Tuning a minibinder against a LytTR-type protein from Bacteroidota

The surface this binder covered ran from a helix, across neighbouring strands, to a positively charged loop. It offered hydrophobic side chains to rest against, glutamates to pair with, and exposed backbone for hydrogen bonds. It belonged to an HTH LytTR-type domain-containing protein from Bacteroidota, and the binder was a three-helix design of 71 residues.

Target sequence: MNTIQLVGHPEPVLINSIVWLEGEANYTRVHYLAGPFAIVTQPLHWFEQNIDFIRVHRSAIINPMYVQEFGQKRGRSGWIRLINGKVIPVSRTRLEQTETRLVQVNSHLQLDNNL

Starting binder: NIRRTIRRYRRELRRAIAAGDADAARSVYERFRAFVRQAGEPGSPESELAEEVAREFFRMLINFRRRLAAQ

Here is the predicted structure of the unmutated complex.
Amino acid sequence: MNTIQLVGHPEPVLINSIVWLEGEANYTRVHYLAGPFAIVTQPLHWFEQNIDFIRVHRSAIINPMYVQEFGQKRGRSGWIRLINGKVIPVSRTRLEQTETRLVQVNSHLQLDNNL
Amino acid sequence: NIRRTIRRYRRELRRAIAAGDADAARSVYERFRAFVRQAGEPGSPESELAEEVAREFFRMLINFRRRLAAQ
């Protein structure tokens, strides 16, 4: 399991424990699969460069592993529902990249071997 | 006849999932999305139905890939 070091945390955090990241001015709320969110001083831009998650909105980065539903209307913004029930907007200009990354099979998660 | 087209794609997607074929399932979804982009006028009942079905197909694809990852 890959980990990431967050400012103010004594130990690295498991990347798969993170459901989504919420931008709040110059801080980020780290929303975990379980328990309360943490507040860290790394901005969303830092996370974009350090975790292979998807920035779907200026204020939101999501873990694609926990997406349950993706919706859009032609010519408009879209939305994502996460496994915790949270609905996150997807900016119109980010829709194509977001969909592509969401439907692309991750090689680590793909069990395509010669059985 | 949009409902008949939807039933055909749903059958294709279920067959790909039953076969355990992740690439085929992705291909079915992507072809359906291309159909949805051309289905009726934006905002029409036909377009809205197609978008609703696209959300269903996306959920089926994601759930399938999660089951593969858990193996």
């Amino acid at each position: 399991m890959n980990t990431i070091q967050l400012v103010g945390h004594p130990e690295p955090v498991l990347i798969n424990s993170i459901v989504w990241l919420e931008g709040e001015a110059n801080y980020t709320r780290v929303h975990y699969l379980a328990g309360p969110f943490a507040i860290v001083t790394q901005p969303l831009h830092w996370f974009e460069q350090n975790i292979d998650f998807i920035r779907v909105h200026r204020s939101a980065i999501i873990n694609p592993m926990y997406v349950q539903e993706f919706g859009q209307k032609r010519g408009r913004s879209g939305w994502i529902r996460l496994i915790n029930g949270k609905v996150i907007p997807v900016s119109r200009t980010r829709l194509e990249q977001t969909e592509t990354r969401l439907v692309q099979v991750n090689s680590h998660l793909q069990l395509d071997n010669n059985l | 006849n949009i409902r008949r087209t939807i039933r055909r794609y749903r059958r294709e997607l279920r067959r790909a999932i039953a076969a355990g074929d992740a690439d085929a399932a992705r291909s079915v979804y992507e072809r359906f999305r291309a159909f949805v982009r051309q289905a009726g006028e934006p905002g029409s009942p036909e377009s809205e139905l197609a978008e609703e079905v696209a959300r269903e197909f996306f959920r089926m694809l994601i759930n399938f890939r999660r089951r593969l990852a858990a193996q």

All structures and binding outcomes here came from computation, and none was measured. A script chose the edits, and each mutant was built on and compared with the current lead, meaning the best design up to that point. Edits were always to the binder, which began with its second and third helices facing the target.

The first mutant, R33K+A39Y, gave a large predicted loss. On binder helix 2, R33 had rested against target Q72 and formed a salt bridge with target E99, while A39, in the following loop, had only grazed target R74. The mutant could not be placed reliably on the target. Lysine's shorter reach or tyrosine's bulk might have been responsible, but the pair did not separate them.

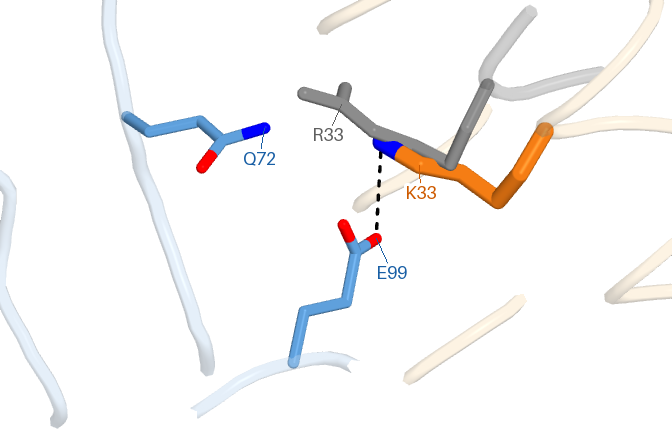
R33K near target Q72 and E99, with the old side chain in gray, the new one in orange and target residues in blue. Here and below, any dashes link polar atoms that lie close in one sampled model; the discussion ignores those that don't recur across predictions.

V36Y+R66F brought a predicted loss. The tyrosine on helix 2 reached target Q72 and R74, where valine had made little contact. On helix 3, however, phenylalanine gave up R66's hydrogen bonds to the backbone of target M65 and V67 and found no lasting partner. The whole binder shifted, and its F58 lost target V103, so new local contacts came with costs elsewhere.

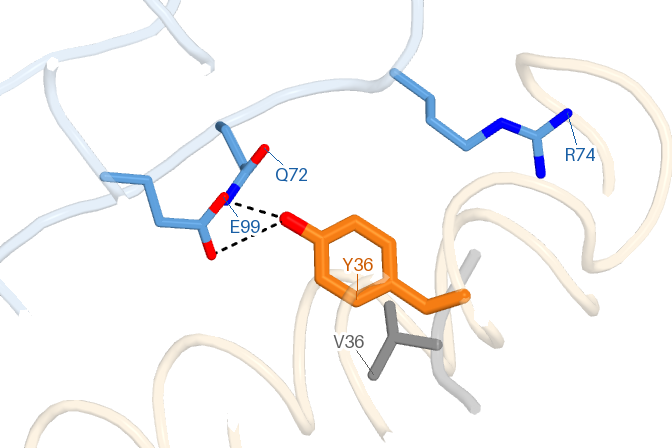
V36Y with target Q72, R74 and E99.

I6F+R65L left predicted binding essentially unchanged. Position 6, on helix 1, had no consistent target contact with either side chain. On helix 3, leucine exchanged R65's hydrogen bonds to the backbone of target L102, V103 and Q104 for packing against target N106. Other new contacts, including a hydrogen bond from binder R26 to target S107, may have compensated. The edits were not kept.

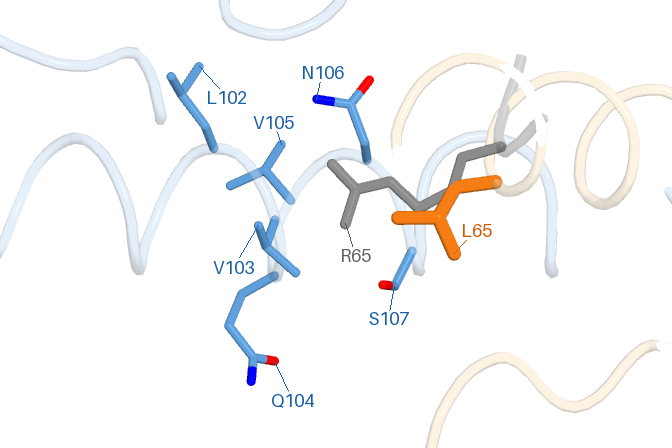
R65L beside the target stretch from L102 to S107.

With R55L came a predicted loss. This helix 3 arginine had lain against target E69, G71 and W79 while forming a salt bridge with E69. Leucine can supply hydrophobic contact but has neither the charge nor the length, which plausibly explains why the mutant had no dependable binding arrangement.

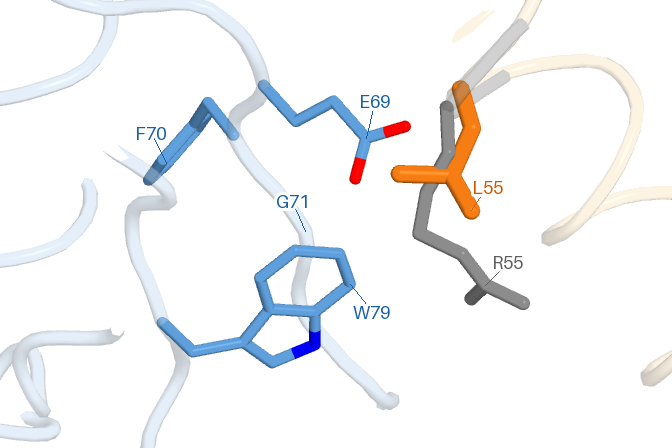
R55L among target E69, F70, G71 and W79.

G40Y was neutral in the prediction and was not retained. This binder loop position made a backbone hydrogen bond to target R74 both before and after. Such a bond needs no particular side chain, and the added ring apparently contributed little.

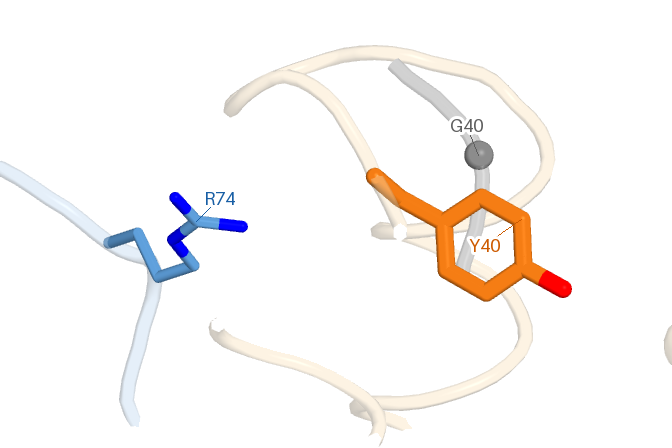
G40Y next to target R74.

P42E+R65L made no appreciable predicted difference. Glutamate in the binder loop leaned on target R74 as proline had, without forming the salt bridge that their opposite charges might suggest. Binder L65 again traded backbone hydrogen bonds for packing, here against target N106 and S107. The starting design remained the current lead.

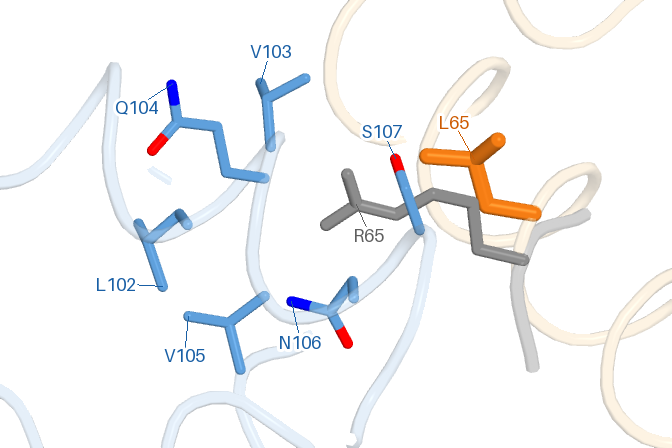
R65L, from the P42E+R65L mutant, alongside target L102 through S107.

R37M produced a large predicted loss. From helix 2, R37 had linked separate parts of the target through a backbone hydrogen bond to R74 and a salt bridge with E99. With methionine, no convincing complex emerged. Methionine is long and flexible but neutral, so the arginine's charged tip probably helped hold the starting design in place.

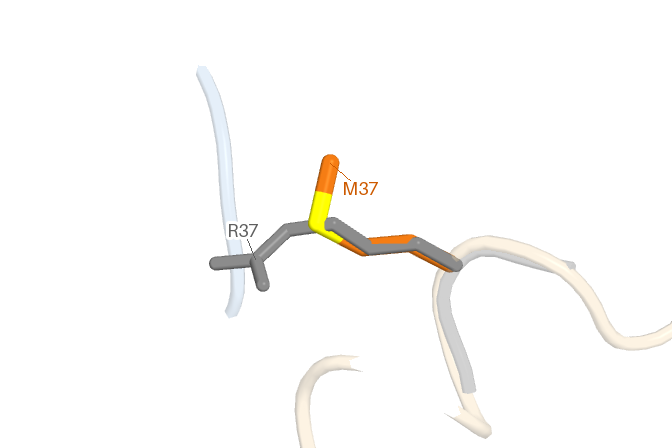
R37M, with the old binder overlaid on the new pose.

For E51F, the result was a predicted loss. The helix 3 glutamate had only skirted target Q72, K73 and R74, yet replacing it left the binder's placement uncertain. An acidic side chain likely suited this basic loop better than an aromatic ring, since charges can attract without close packing.

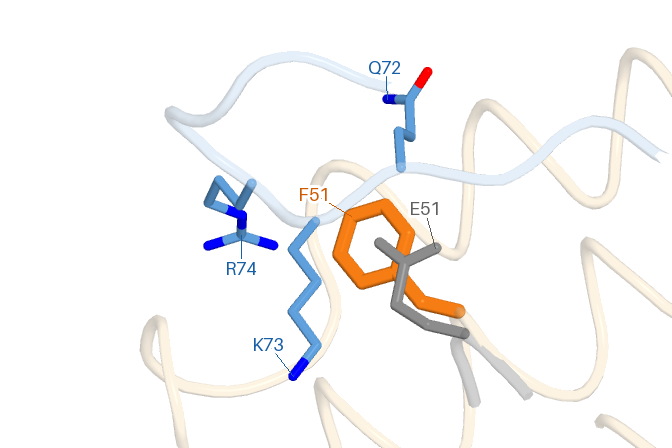
E51F near the target loop residues Q72, K73 and R74.

Y29W+R66Y led to a large predicted loss. On helix 2, Y29 had hydrogen-bonded to target E99 and nestled against both it and target V103. Tryptophan is larger and lacks that hydroxyl, while tyrosine is a poor mimic of the way binder R66 held the target backbone. Either edit could have hurt, and the mutant's modelled position was too uncertain to tell.

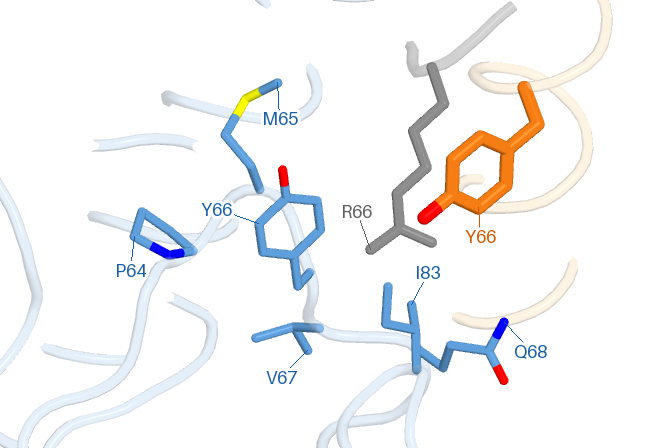
R66Y with target P64 through Q68 and I83.

E30W delivered a predicted gain. Glutamate on helix 2 had scarcely reached target V103, whereas tryptophan spread across E99, T100 and V103 of the target helix. The broad ring probably buried more surface, and removing a negative charge near target E99 may also have helped. Binder R59 meanwhile took over from R55 in packing against target E69. This mutant became the current lead.

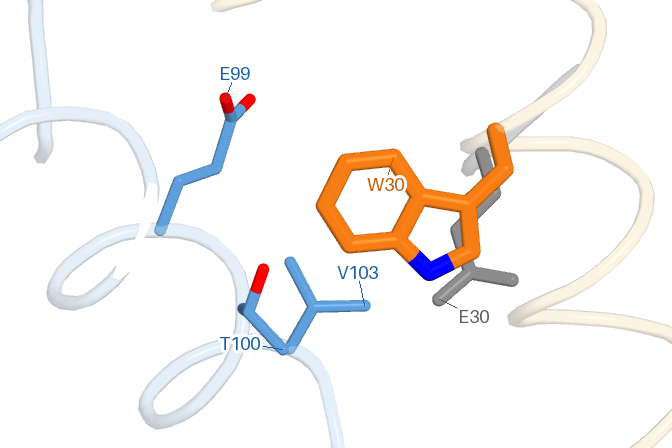
E30W beside target E99, T100 and V103.

Adding S47E+R65F yielded a predicted gain. On helix 3, serine had hardly met target R74, but the longer, negative glutamate formed a salt bridge with it. In the current lead, binder R65 had bonded to the backbone of target P64 and touched target V105; phenylalanine instead settled against target V103 and V105, a natural match for a hydrophobic ring. Binder R33 also gained packing with target E99. Neither edit was tested alone, and both were carried forward with E30W.

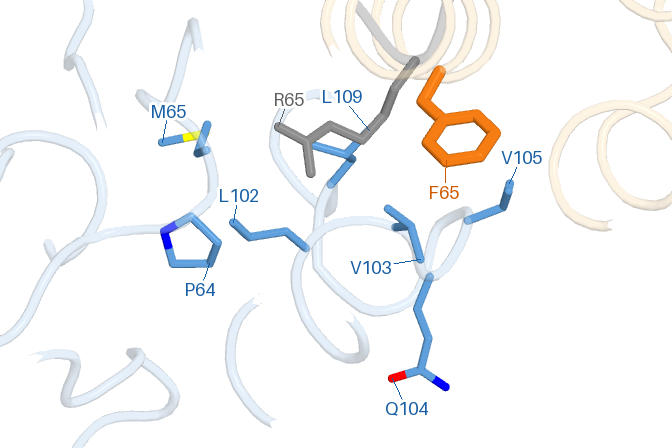
R65F amid target P64, M65, L102 through V105, and L109.

W30Y+R66V resulted in a large predicted loss. The smaller ring at binder position 30 kept target V103 but no longer covered E99 or T100. Valine at position 66 could not reproduce the hydrogen bonds to target M65 and V67, and merely brushed target H108. Both edits thinned the interface, so both may have contributed.

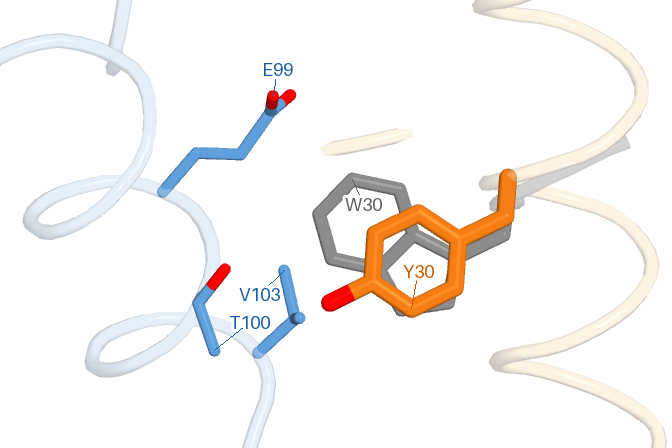
W30Y facing target E99, T100 and V103.

R66F, this time on its own, caused a predicted loss. The ring made contact with target M65 but sacrificed the hydrogen bonds to the backbone of M65 and V67. This single edit suggested that the site favored a hydrogen-bond donor such as arginine, consistent with the predicted losses in every paired mutant that had replaced binder R66.

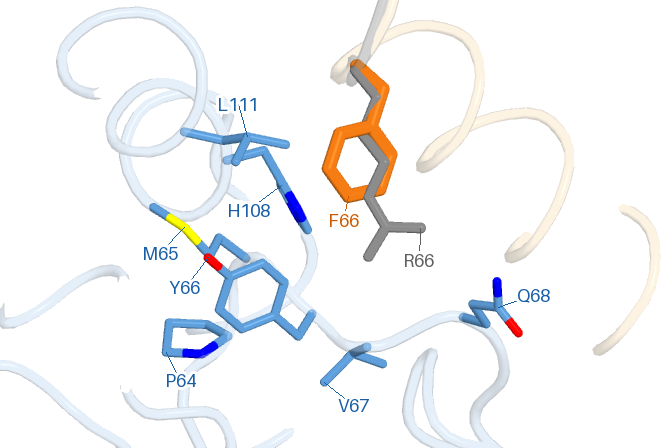
R66F with target P64 through Q68, H108 and L111.

The mutant R26N+F58M showed a large predicted loss. Asparagine on helix 2 preserved R26's packing and hydrogen bonding with target V103. On helix 3, methionine retained target F70, L102 and V103 but lost V67 and E69, which the phenylalanine had also reached. That pointed toward the missing ring as the cause, although no mutant isolated it.

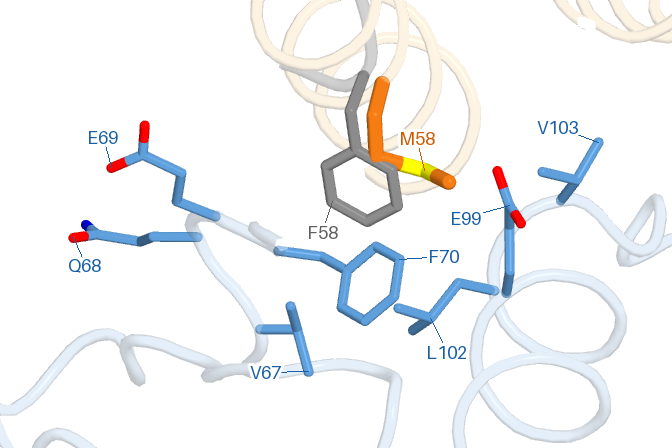
F58M among target V67 through F70, E99, L102 and V103.

R33K+R59N came out as a predicted loss. Lysine kept the hydrogen bond to target Q72 and the salt bridge with target E99, but not arginine's packing against them. On helix 3, asparagine swapped a salt bridge with target E69 for a hydrogen bond to the backbone of target Q68. Binder G40 and P42 also let go of target R74. Any relief from removing a positive charge near target R81 was apparently outweighed.

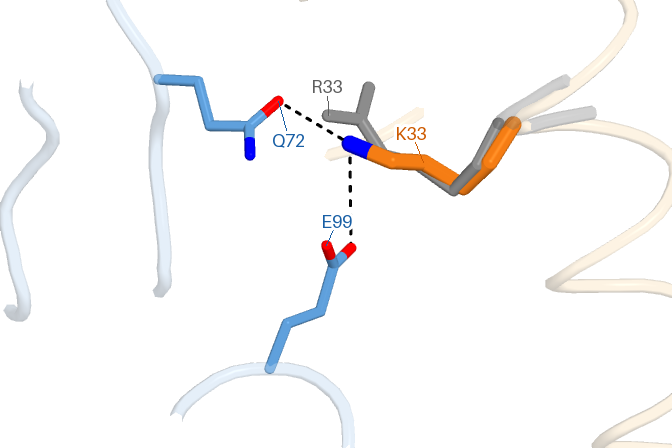
R33K, from the R33K+R59N mutant, with target Q72 and E99.

R14E+V36A registered a predicted gain. Position 14, on helix 1, made no regular target contact before or after, and alanine at position 36 only grazed target R74, as valine had. Packing was even lost between binder R33 and target Q72, and between binder P42 and target R74. The contacts did not explain this result. Both edits joined the current lead.

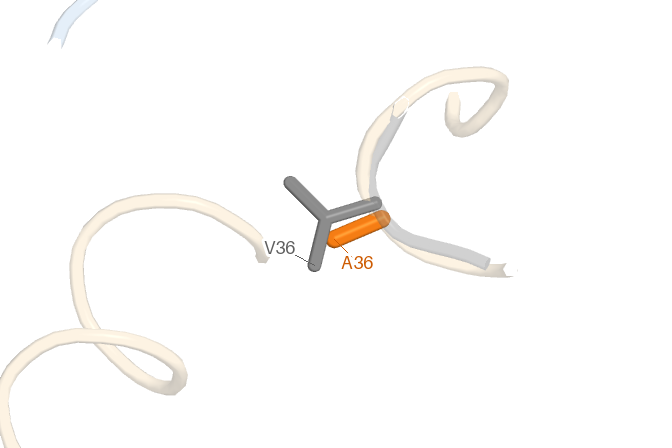
V36A on the binder, with no target residue near enough to be drawn.

From R26I+R55F came a large predicted loss. Isoleucine touched target V103 but gave up the hydrogen bond to its backbone. Phenylalanine lay against target E69, F70 and W79 without the salt bridge to E69. Some contacts appeared farther along the target chain, but binder F58 lost target V67 and binder F65 lost target V103. As with R55L, hydrophobic contact seemed a poor substitute for these polar interactions.

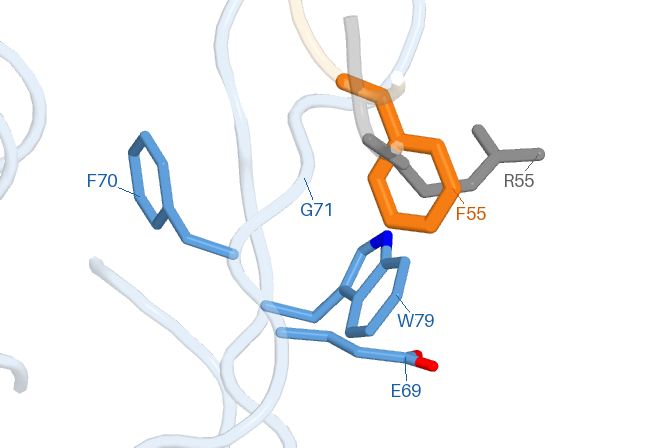
R55F beside target E69, F70, G71 and W79.

The best design overall carried R14E+E30W+V36A+S47E+R65F. It represented a large predicted gain over the start, with a confidently modelled interface.

Final binder: NIRRTIRRYRRELERAIAAGDADAARSVYWRFRAFARQAGEPGSPEEELAEEVAREFFRMLINFFRRLAAQ

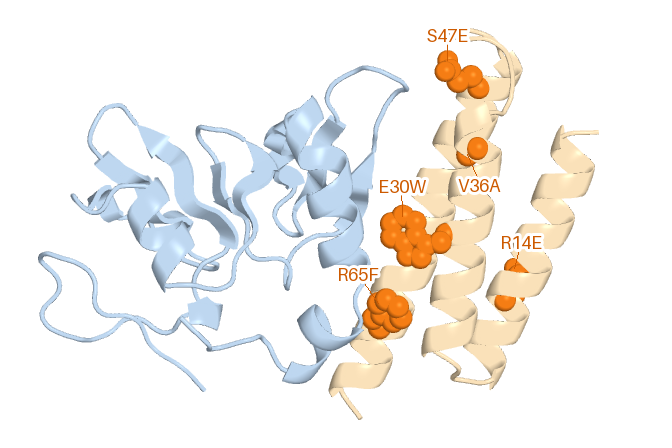
The whole final complex, with the target in pale blue, the binder in pale orange and side chains that differ from the start as orange spheres.

For this target, the predictions favored aromatic side chains gathered around target V103. Binder Y29 and W30 covered the target helix, F58 spanned that helix and the neighbouring strand, and L61 and F65 extended the hydrophobic patch. Tryptophan at position 30 had the cleanest evidence, because its predicted gain came from a single edit.

Around that patch, the predictions favored complementary charges and hydrogen bonds. Binder R33 paired with target E99, binder R55 and R59 with target E69, and binder E47 and E51 with target R74 and K73, respectively. Binder R26 and R66 held exposed target backbone, while binder R37, A39 and G40 made backbone hydrogen bonds to target R74.

The changes to avoid, on this computed evidence, were hydrophobic replacements for binder R37, E51, R55 or R66, each of which gave a predicted loss alone. Smaller side chains at positions 30 and 58, tryptophan at 29 and lysine at 33 were also suspect, though tested only in pairs. Added bulk was favored where it met the hydrophobic face of the target helix and left those polar anchors in place.